The target is the Trigger factor C-terminal domain-containing protein from Candidatus Nomurabacteria.

Target sequence: MSNDIKNLSVDEMVDQFISQLVVEAEMDKDLEEDVLNQLKSDLRERLENRINAVILSQISENKLEEFEKLLNTGDKNTTQAFCSENIPNLNELIASEFLEFRNRYISQLK

Starting nanobody, numbered sequentially rather than by an antibody scheme: QVQLQESGGGLVQPGGSLRLSCAASGLTSRFNSMSWYRQAPGKERELVATTLNIVGSTQYADSVKGRFTISRDNAKNTVSLQMNSLKPEDTAVYYCNLKVFRRSGDEDYWGQGTQVTVSS

In silico complex, binder last:
């Protein structure tokens, strides 16, 4: 789950994680397809916000203006390169967020 | 106490323009994003535009790309949405959203909504 697969973007890792999470929680068995897709969409949005929060918290204050300009270009490859360069343990932090997100979600289901 | 105040909604003809504005008061954290969502009757609330989107498929919903522009004034903690070439399909209640990023969990704040109606 948290191991990188070569060439996966963060967005692709999120999609894969959400698909696996709903299967682990057995929601794919309990819900109609439309409801399941809405659940996946909601979970994805929440997880993306968590990852964005982690990234923003790790970027130094004197680089936030530069980062904001990069985001406005819409070039995700350049933006992700900036994050990797300025956040040394980015993949480990993302993996930690996945684990924490999973644990909270599974715990709430009981 | 963070509060959001939206303005700028109204009735407009197809092809017209509106500018929505949302001011955040009581905001002390710089680690946040401001976004616009909309909800049409009988539909789920959907993201329209966001000021910061590091992870996620788009900064703008496909249905509004090229027509809507989000902008933020950090000094005033205000986000605006310029909506051009409006269509009847854009009719919805538009909500301002503020997410404050914290490791212990996100804080999520919503405005009361402002109605946009595109009708001849």
């Amino acid at each position: 789950m948290s191991n990188d697969i070569k060439n996966l973007s963060v967005d692709e890792m999120v999609d894969q994680f959400i698909s696996q999470l709903v299967v682990e929680a057995e929601m794919d068995k309990d819900l109609e397809e439309d409801v399941l897709n809405q659940l996946k969409s909601d979970l994805r949005e929440r997880l993306e916000n968590r990852i964005n929060a982690v990234i923003l918290s790790q970027i130094s204050e004197n680089k936030l203006e530069e980062f904001e300009k990069l985001l406005n270009t819409g070039d995700k490859n350049t933006t992700q390169a900036f994050c990797s360069e300025n956040i040394p343990n980015l993949n480990e932090l993302i993996a930690s967020e996945f684990l924490e997100f999973r644990n909270r979600y599974i715990s709430q289901l009981k | 106490q963070v509060q959001l105040q939206e303005s700028g909604g109204g009735l407009v003809q197809p092809g017209g323009s509106l500018r929505l504005s949302c001011a955040a008061s009581g905001l002390t954290s710089r680690f946040n994003s401001m976004s616009w969502y909309r909800q049409a009757p009988g539909k789920e609330r959907e993201l329209v535009a966001t000021t910061l989107n590091i992870v996620g498929s788009t900064q703008y919903a496909d249905s509004v790309k090229g027509r809507f522009t989000i902008s933020r004034d950090n000094a005033k903690n205000t986000v605006s949405l310029q909506m051009n070439s409006l269509k009847p399909e854009d009719t919805a209640v538009y909500y301002c959203n503020l997410k404050v990023f914290r490791r212990s969990g996100d804080e999520d704040y919503w405005g009361q909504g402002t109605q946009v109606t595109v009708s001849s």

Every structure and every effect on binding described here is computed, not measured.

What happens when the binder changes from R to M at position 103, in CDR3? The variant ranks lower than the template, the best design so far, which here is the starting nanobody. R103 makes a backbone hydrogen bond with target R50, while the methionine variant has no reliable placement on the target. Since a backbone bond need not depend on the side chain, this contact does not explain the loss.

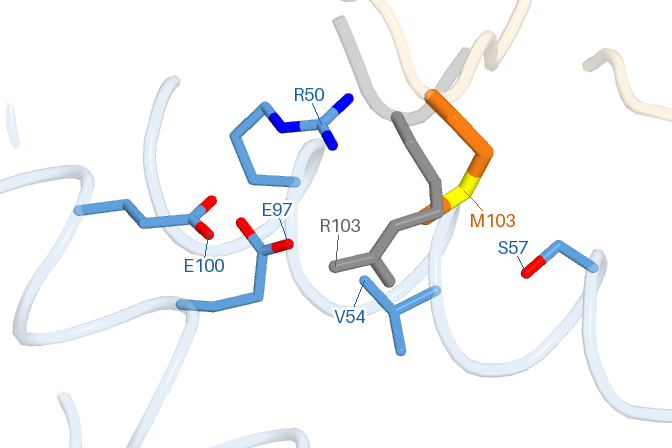
R to M at position 103, overlaid on the template's pose, with the old side chain gray, the new one orange and target R50, V54, E97 and E100 blue. Here and below, any dashes link polar atoms that lie close in one sampled model; the text goes by what most predictions agree on, which may be fewer bonds.

How does G to D at position 56, in CDR2, fare? It is predicted to be harmful. G56 forms backbone hydrogen bonds with target D11 and K76, and with aspartate the model cannot settle on a complex. Glycine may allow a close approach or backbone shape that aspartate hinders, and the new negative charge could also repel target D11.

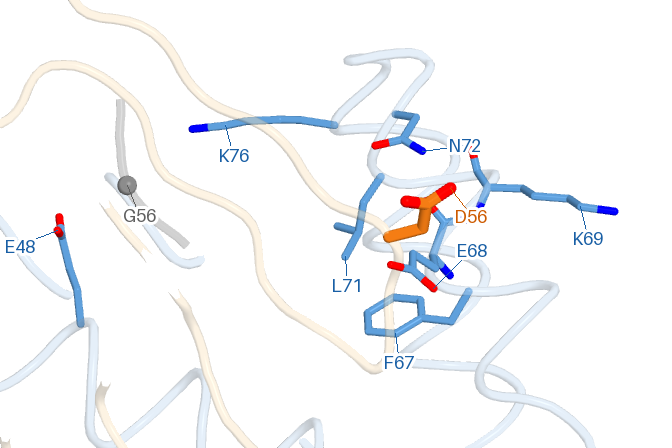
G to D at position 56, overlaid on the template's pose, with target E48, L71 and K76.

What about S to A at position 57, the next CDR2 residue? This variant ranks lower, and its binding mode is uncertain. S57 only grazes target D11 and K76, so its contacts say little about why. The hydroxyl might help shape the loop. The starting design remains the template.

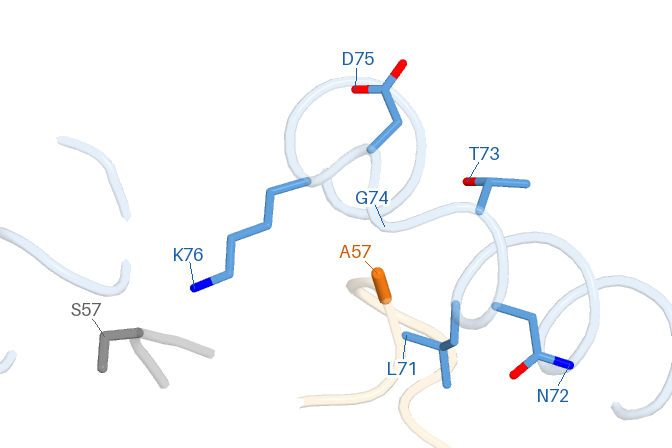
S to A at position 57, overlaid on the template's pose, with target L71, N72 and K76.

What does R to D at position 103 do? The prediction is that it is harmful. The arginine's backbone hydrogen bond with target R50 gives way to a complex too uncertain to interpret. Although a negative charge might seem a natural partner for R50, target E97 and E100 are also nearby and could repel it.

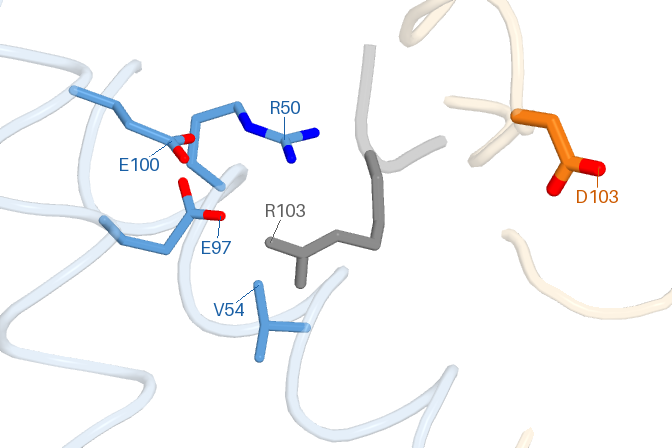
R to D at position 103, overlaid on the template's pose, with target R50, E97 and E100.

How does the CDR2 mutation I to M at position 54 compare? It ranks about level with the template and is not kept. I54 rests against target N52, I55, F67 and L71, a mostly hydrophobic patch, and methionine retains all but I55. The pose shifts: binder R30, L52 and Q59 reach target E68, E48 and R44 respectively, while binder V55 leaves target E48 and I51, and G56 loses its bond with target D11. These gains and losses seem to cancel.

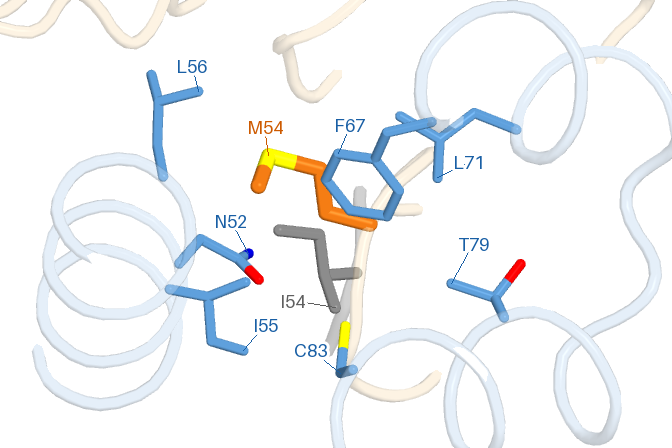
I to M at position 54, with target N52, I55, F67 and L71.

In CDR1, what follows from R to D at position 30? The variant ranks below the template. R30 forms a salt bridge with target E61, whereas the aspartate variant cannot be placed with confidence. Reversing the charge probably turns an attraction to this acidic surface into a repulsion.

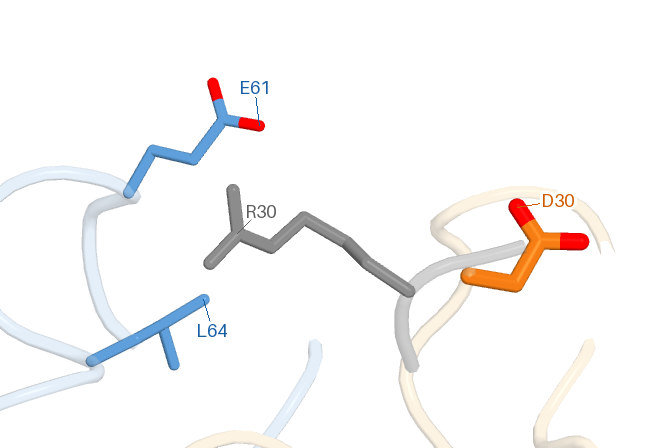
R to D at position 30, overlaid on the template's pose, with target E61 and L64.

What is the effect of I to A at position 54? This mutation is predicted to be harmful, and no dependable complex emerges. Alanine's lone methyl group is probably too short to fill the space isoleucine occupies among target N52, I55, F67 and L71. Since methionine is tolerated, the site appears to need hydrophobic bulk more than one exact shape.

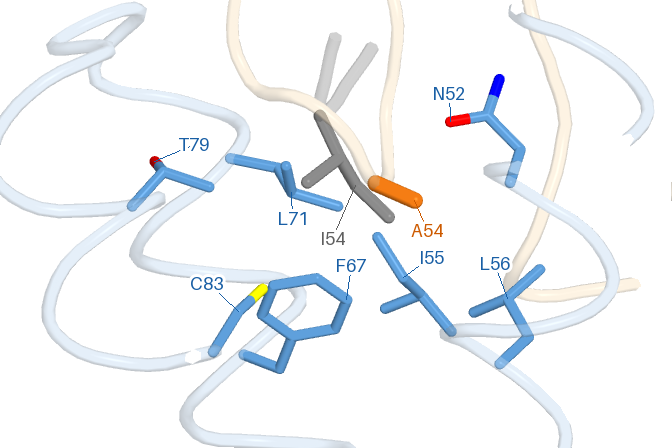
I to A at position 54, with target N52, I55, F67 and L71.

And S to L at position 57? Leucine ranks lower and leaves the binding mode unresolved. Serine's faint contact with target D11 and K76 again offers little explanation. With both a smaller and a larger nonpolar replacement losing, the polar hydroxyl may matter more than size. The starting design is still the template.

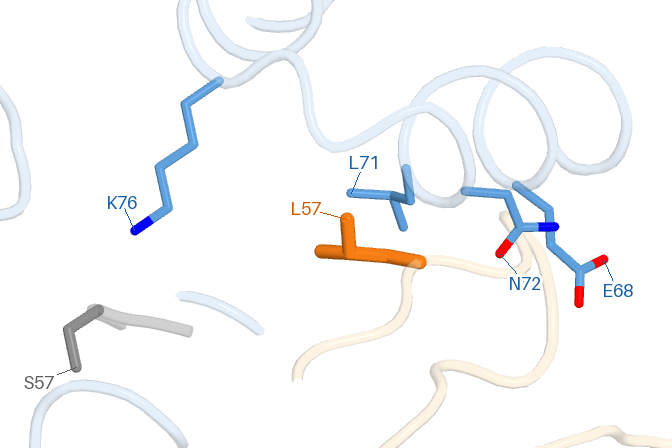
S to L at position 57, overlaid on the template's pose, with target L71, N72 and K76.

What comes of E to Y at position 107, in CDR3? The variant ranks higher and becomes the template. E107 has no consistent contact with the target, but tyrosine lies against target N49. Binder V100 and R102 also gain backbone hydrogen bonds with N49, although binder R103 now sits close to the like-charged target R50. The ring may help seat the loop, and shedding a negative charge may suit this acidic target.

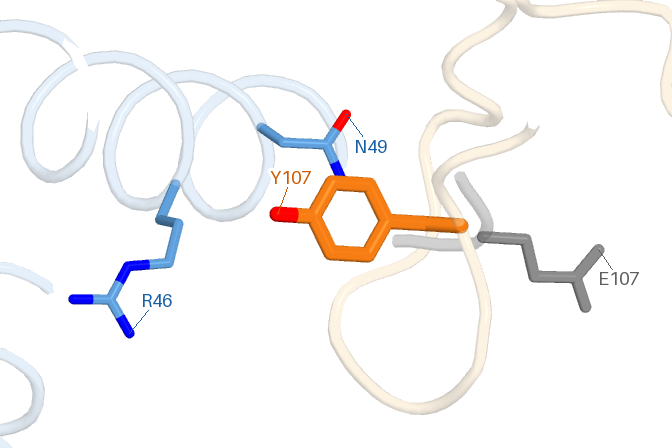
E to Y at position 107, with the earlier binder overlaid on the new pose, beside target R46 and N49.

How does this template respond to F to Y at position 101, also in CDR3? The mutation is predicted to be very harmful and is dropped. F101 sits against target N52, A53 and L56, but with tyrosine the model finds no convincing pose. A hydroxyl is costly to bury without a partner, which may be the problem in this particular arrangement.

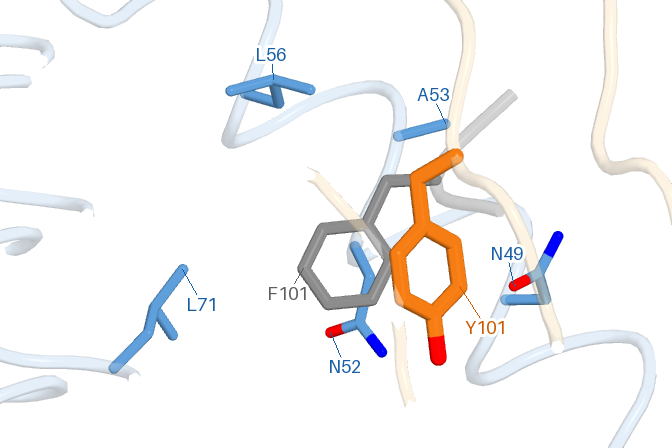
F to Y at position 101, overlaid on the template's pose, with target N52, A53 and L56.

What if three mutations come together: L to P at position 52 and N to R at position 53, in CDR2, and R to L at position 103, in CDR3? The combination is predicted to be helpful, and all three enter the template. Proline gives up leucine's contacts with target L71 and G74. Where N53 only brushed target N52 and K76, arginine leans on target L71 and hydrogen-bonds to N72.

At position 103, the outgoing arginine touches target V54 and forms salt bridges with E97 and E100, but lies near the positive R50. Leucine trades these charge interactions for nonpolar contact with target A53 and V54 and a backbone hydrogen bond with R50. Elsewhere, gains include a hydrogen bond from binder D62 to target N37, and losses include the bond from binder V100 to target N49. No single mutation can be credited, especially as methionine, also nonpolar, ranks lower at 103 in the starting design.

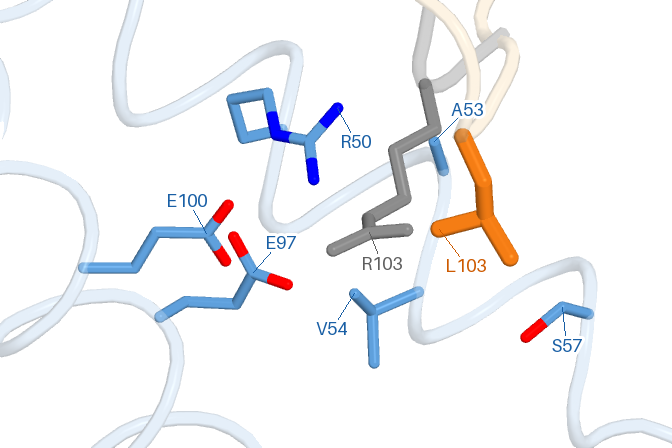
R to L at position 103, with target R50, A53, V54, E97 and E100.

What happens with L to V at position 103? It is predicted to be harmless but no improvement, so leucine stays. The shorter valine keeps contact with target A53 while losing V54 and the backbone bond with R50. Binder R53 gains a salt bridge with target E68, which may compensate.

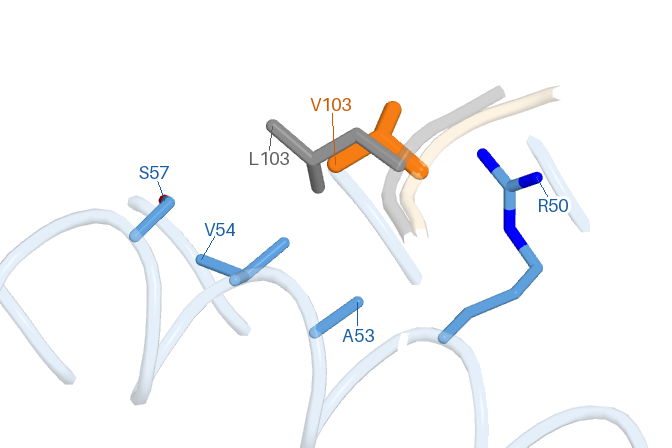
L to V at position 103, with target R50, A53 and V54.

How does F to Y at position 101 fare in the present template? This time it ranks higher and is carried forward. Tyrosine keeps phenylalanine's contacts with target N49, N52, A53 and L56 and adds a hydrogen bond to N52. In the binder's framework, E46 and L47 engage target Q38, and L47 also meets S41. Binder I54 loses target L56, and L103 its bond with target R50.

The same mutation ranks far lower before the changes at 52, 53 and 103. Those changes plausibly position the ring so that its hydroxyl finds a partner, a reminder that a mutation's effect depends on its surroundings.

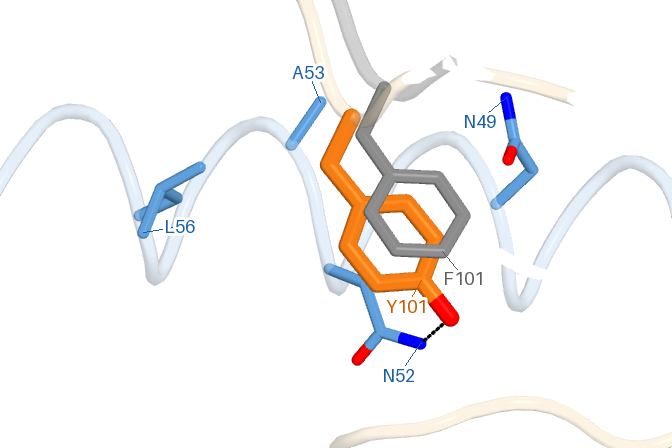
F to Y at position 101, with target N49, N52, A53 and L56.

What does S to V at position 33, in CDR1, bring? The variant ranks lower and is set aside. Serine lightly touches target E45 and N49, while valine makes no lasting contact. Binder P52 gains target L71 and G74, and R53 a backbone bond with target K76, but framework E46 and L47 lose their contacts with target Q38 and S41. The branched side chain may tilt the binder at the framework's expense.

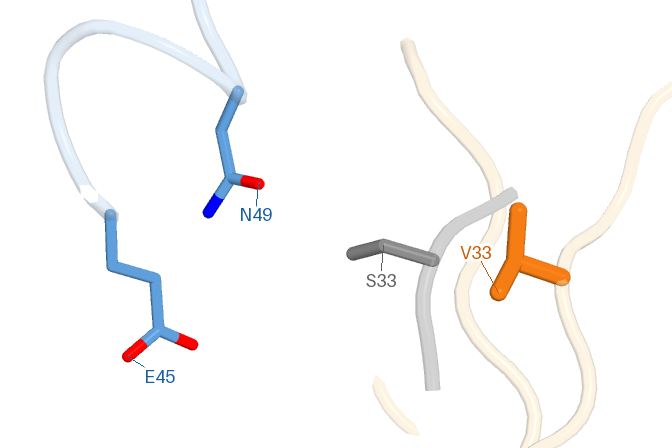
S to V at position 33, with target E45 and N49.

What about Y to F at position 107? The ranking is essentially unchanged, and tyrosine is retained. In this template Y107 no longer touches the target consistently, and phenylalanine only skims target N49. The hydroxyl therefore seems dispensable here.

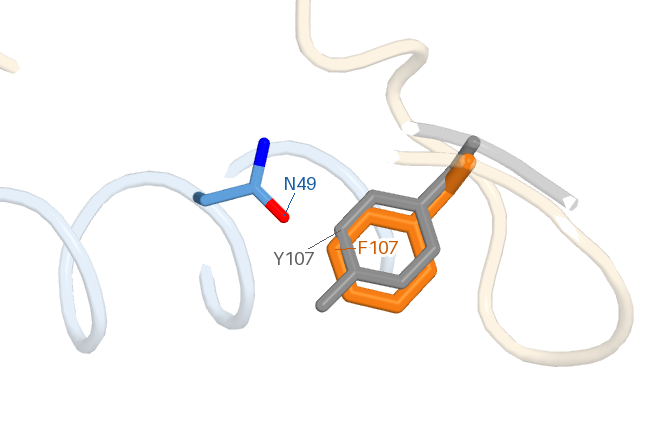
Y to F at position 107, with target N49.

In CDR2, what results from V to F at position 55? The mutation is predicted to be neutral and is not adopted. Valine contacts target V10 and I51 and makes a backbone hydrogen bond with N52. Phenylalanine keeps V10 and the bond, exchanging I51 for target I55, T79, Q80 and C83. Meanwhile binder I54 loses target I55, so the larger ring may partly take over its neighbor's role rather than add to it.

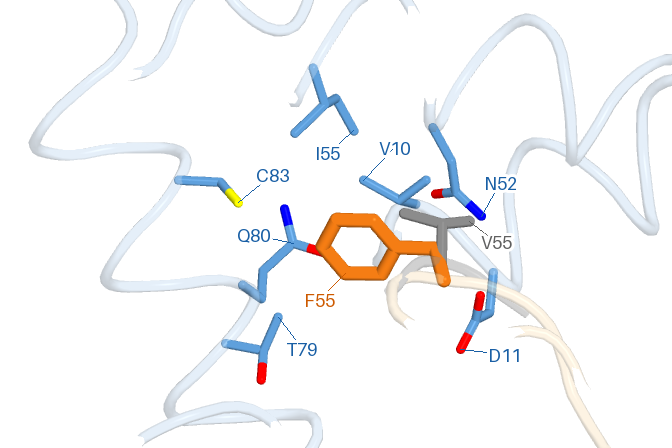
V to F at position 55, with target V10, N52, I55, T79, Q80 and C83.

How does R to K at position 30 compare? Lysine ranks about the same, and the template keeps arginine. R30 now lies against target E68 and forms a salt bridge with it, and lysine does both too. Binder L47 and T50 lose contact with target E45, and L47 its bond with Q38, at no evident cost. Given the aspartate result, positive charge appears to be what counts.

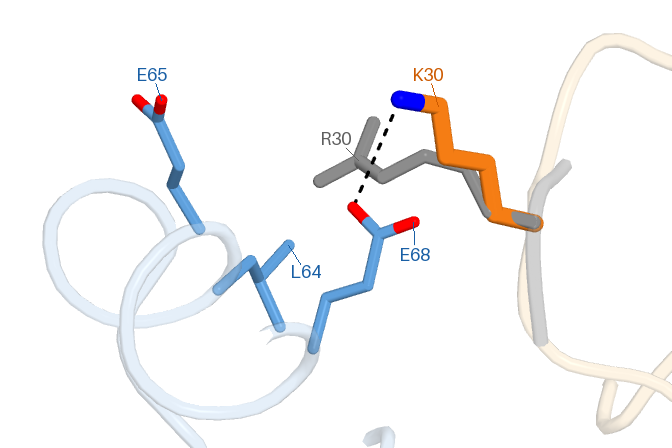
R to K at position 30, with target L64, E65 and E68.

What happens when R to K at position 30 joins R to L at position 53 and V to H at position 55? This variant ranks far lower, with no trustworthy pose, and the template stands. Leucine cannot reproduce R53's side-chain hydrogen bonding to target N72, and histidine puts a polar ring where V55 meets the nonpolar target V10 and I51. Lysine alone preserves the salt bridge with target E68, so suspicion falls on the other two, though their effects cannot be separated.

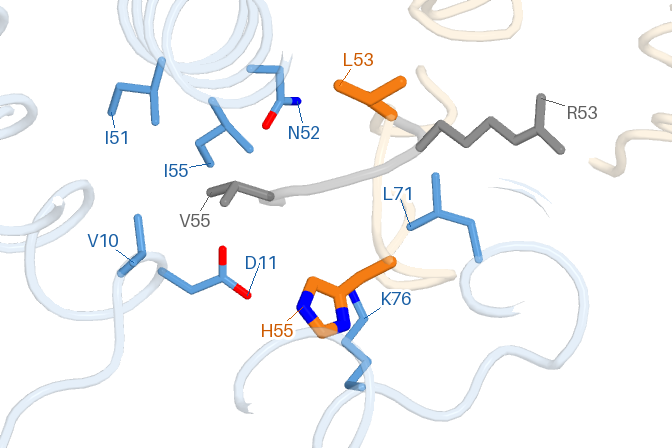
V to H at position 55 and R to L at position 53, overlaid on the template's pose, with target V10, I51, N52 and L71.

The best design overall carries P52, R53, Y101, L103 and Y107. It ranks far higher than the starting nanobody, and its interface is predicted with confidence.

Its sequence is: QVQLQESGGGLVQPGGSLRLSCAASGLTSRFNSMSWYRQAPGKERELVATTPRIVGSTQYADSVKGRFTISRDNAKNTVSLQMNSLKPEDTAVYYCNLKVYRLSGDYDYWGQGTQVTVSS

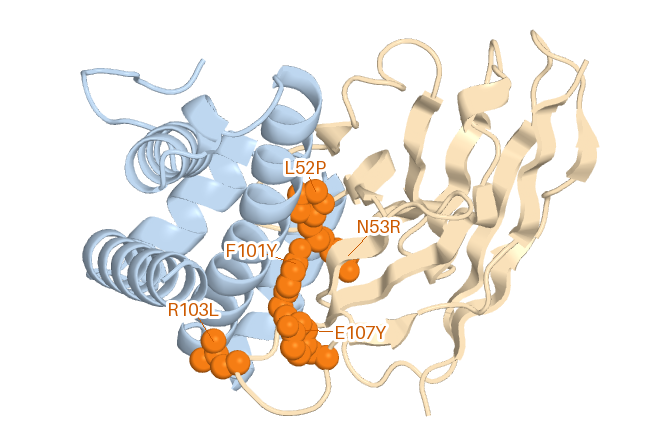
The whole final complex, with the target pale blue, the binder pale orange and the side chains that differ from the start as orange spheres.

Against this target, the predictions favor hydrophobic side chains on its nonpolar helical surfaces. Binder position 54 needs bulk, isoleucine or methionine, against target I55, F67 and L71, and F31 covers the adjoining target L56, L64, F67 and L71. Position 55 accepts valine or phenylalanine beside target V10. In the final setting, position 103 takes leucine or valine at target A53, and position 101 prefers tyrosine, which can rest on target L56 while hydrogen-bonding to N52. Position 107 does better with tyrosine than glutamate and tolerates phenylalanine.

Around this core, the predictions favor a positive charge at binder position 30 for target E68, and glycine at 56 for backbone bonds with target D11 and K76. The best design also pairs binder R53 with target N72, K99 with target E45, and framework E46, L47 and D62 with the target stretch from N37 to E45. They disfavor aspartate at binder positions 30, 56 and 103, alanine at 54, nonpolar replacements for the serines at 33 and 57, and leucine at 53 combined with histidine at 55.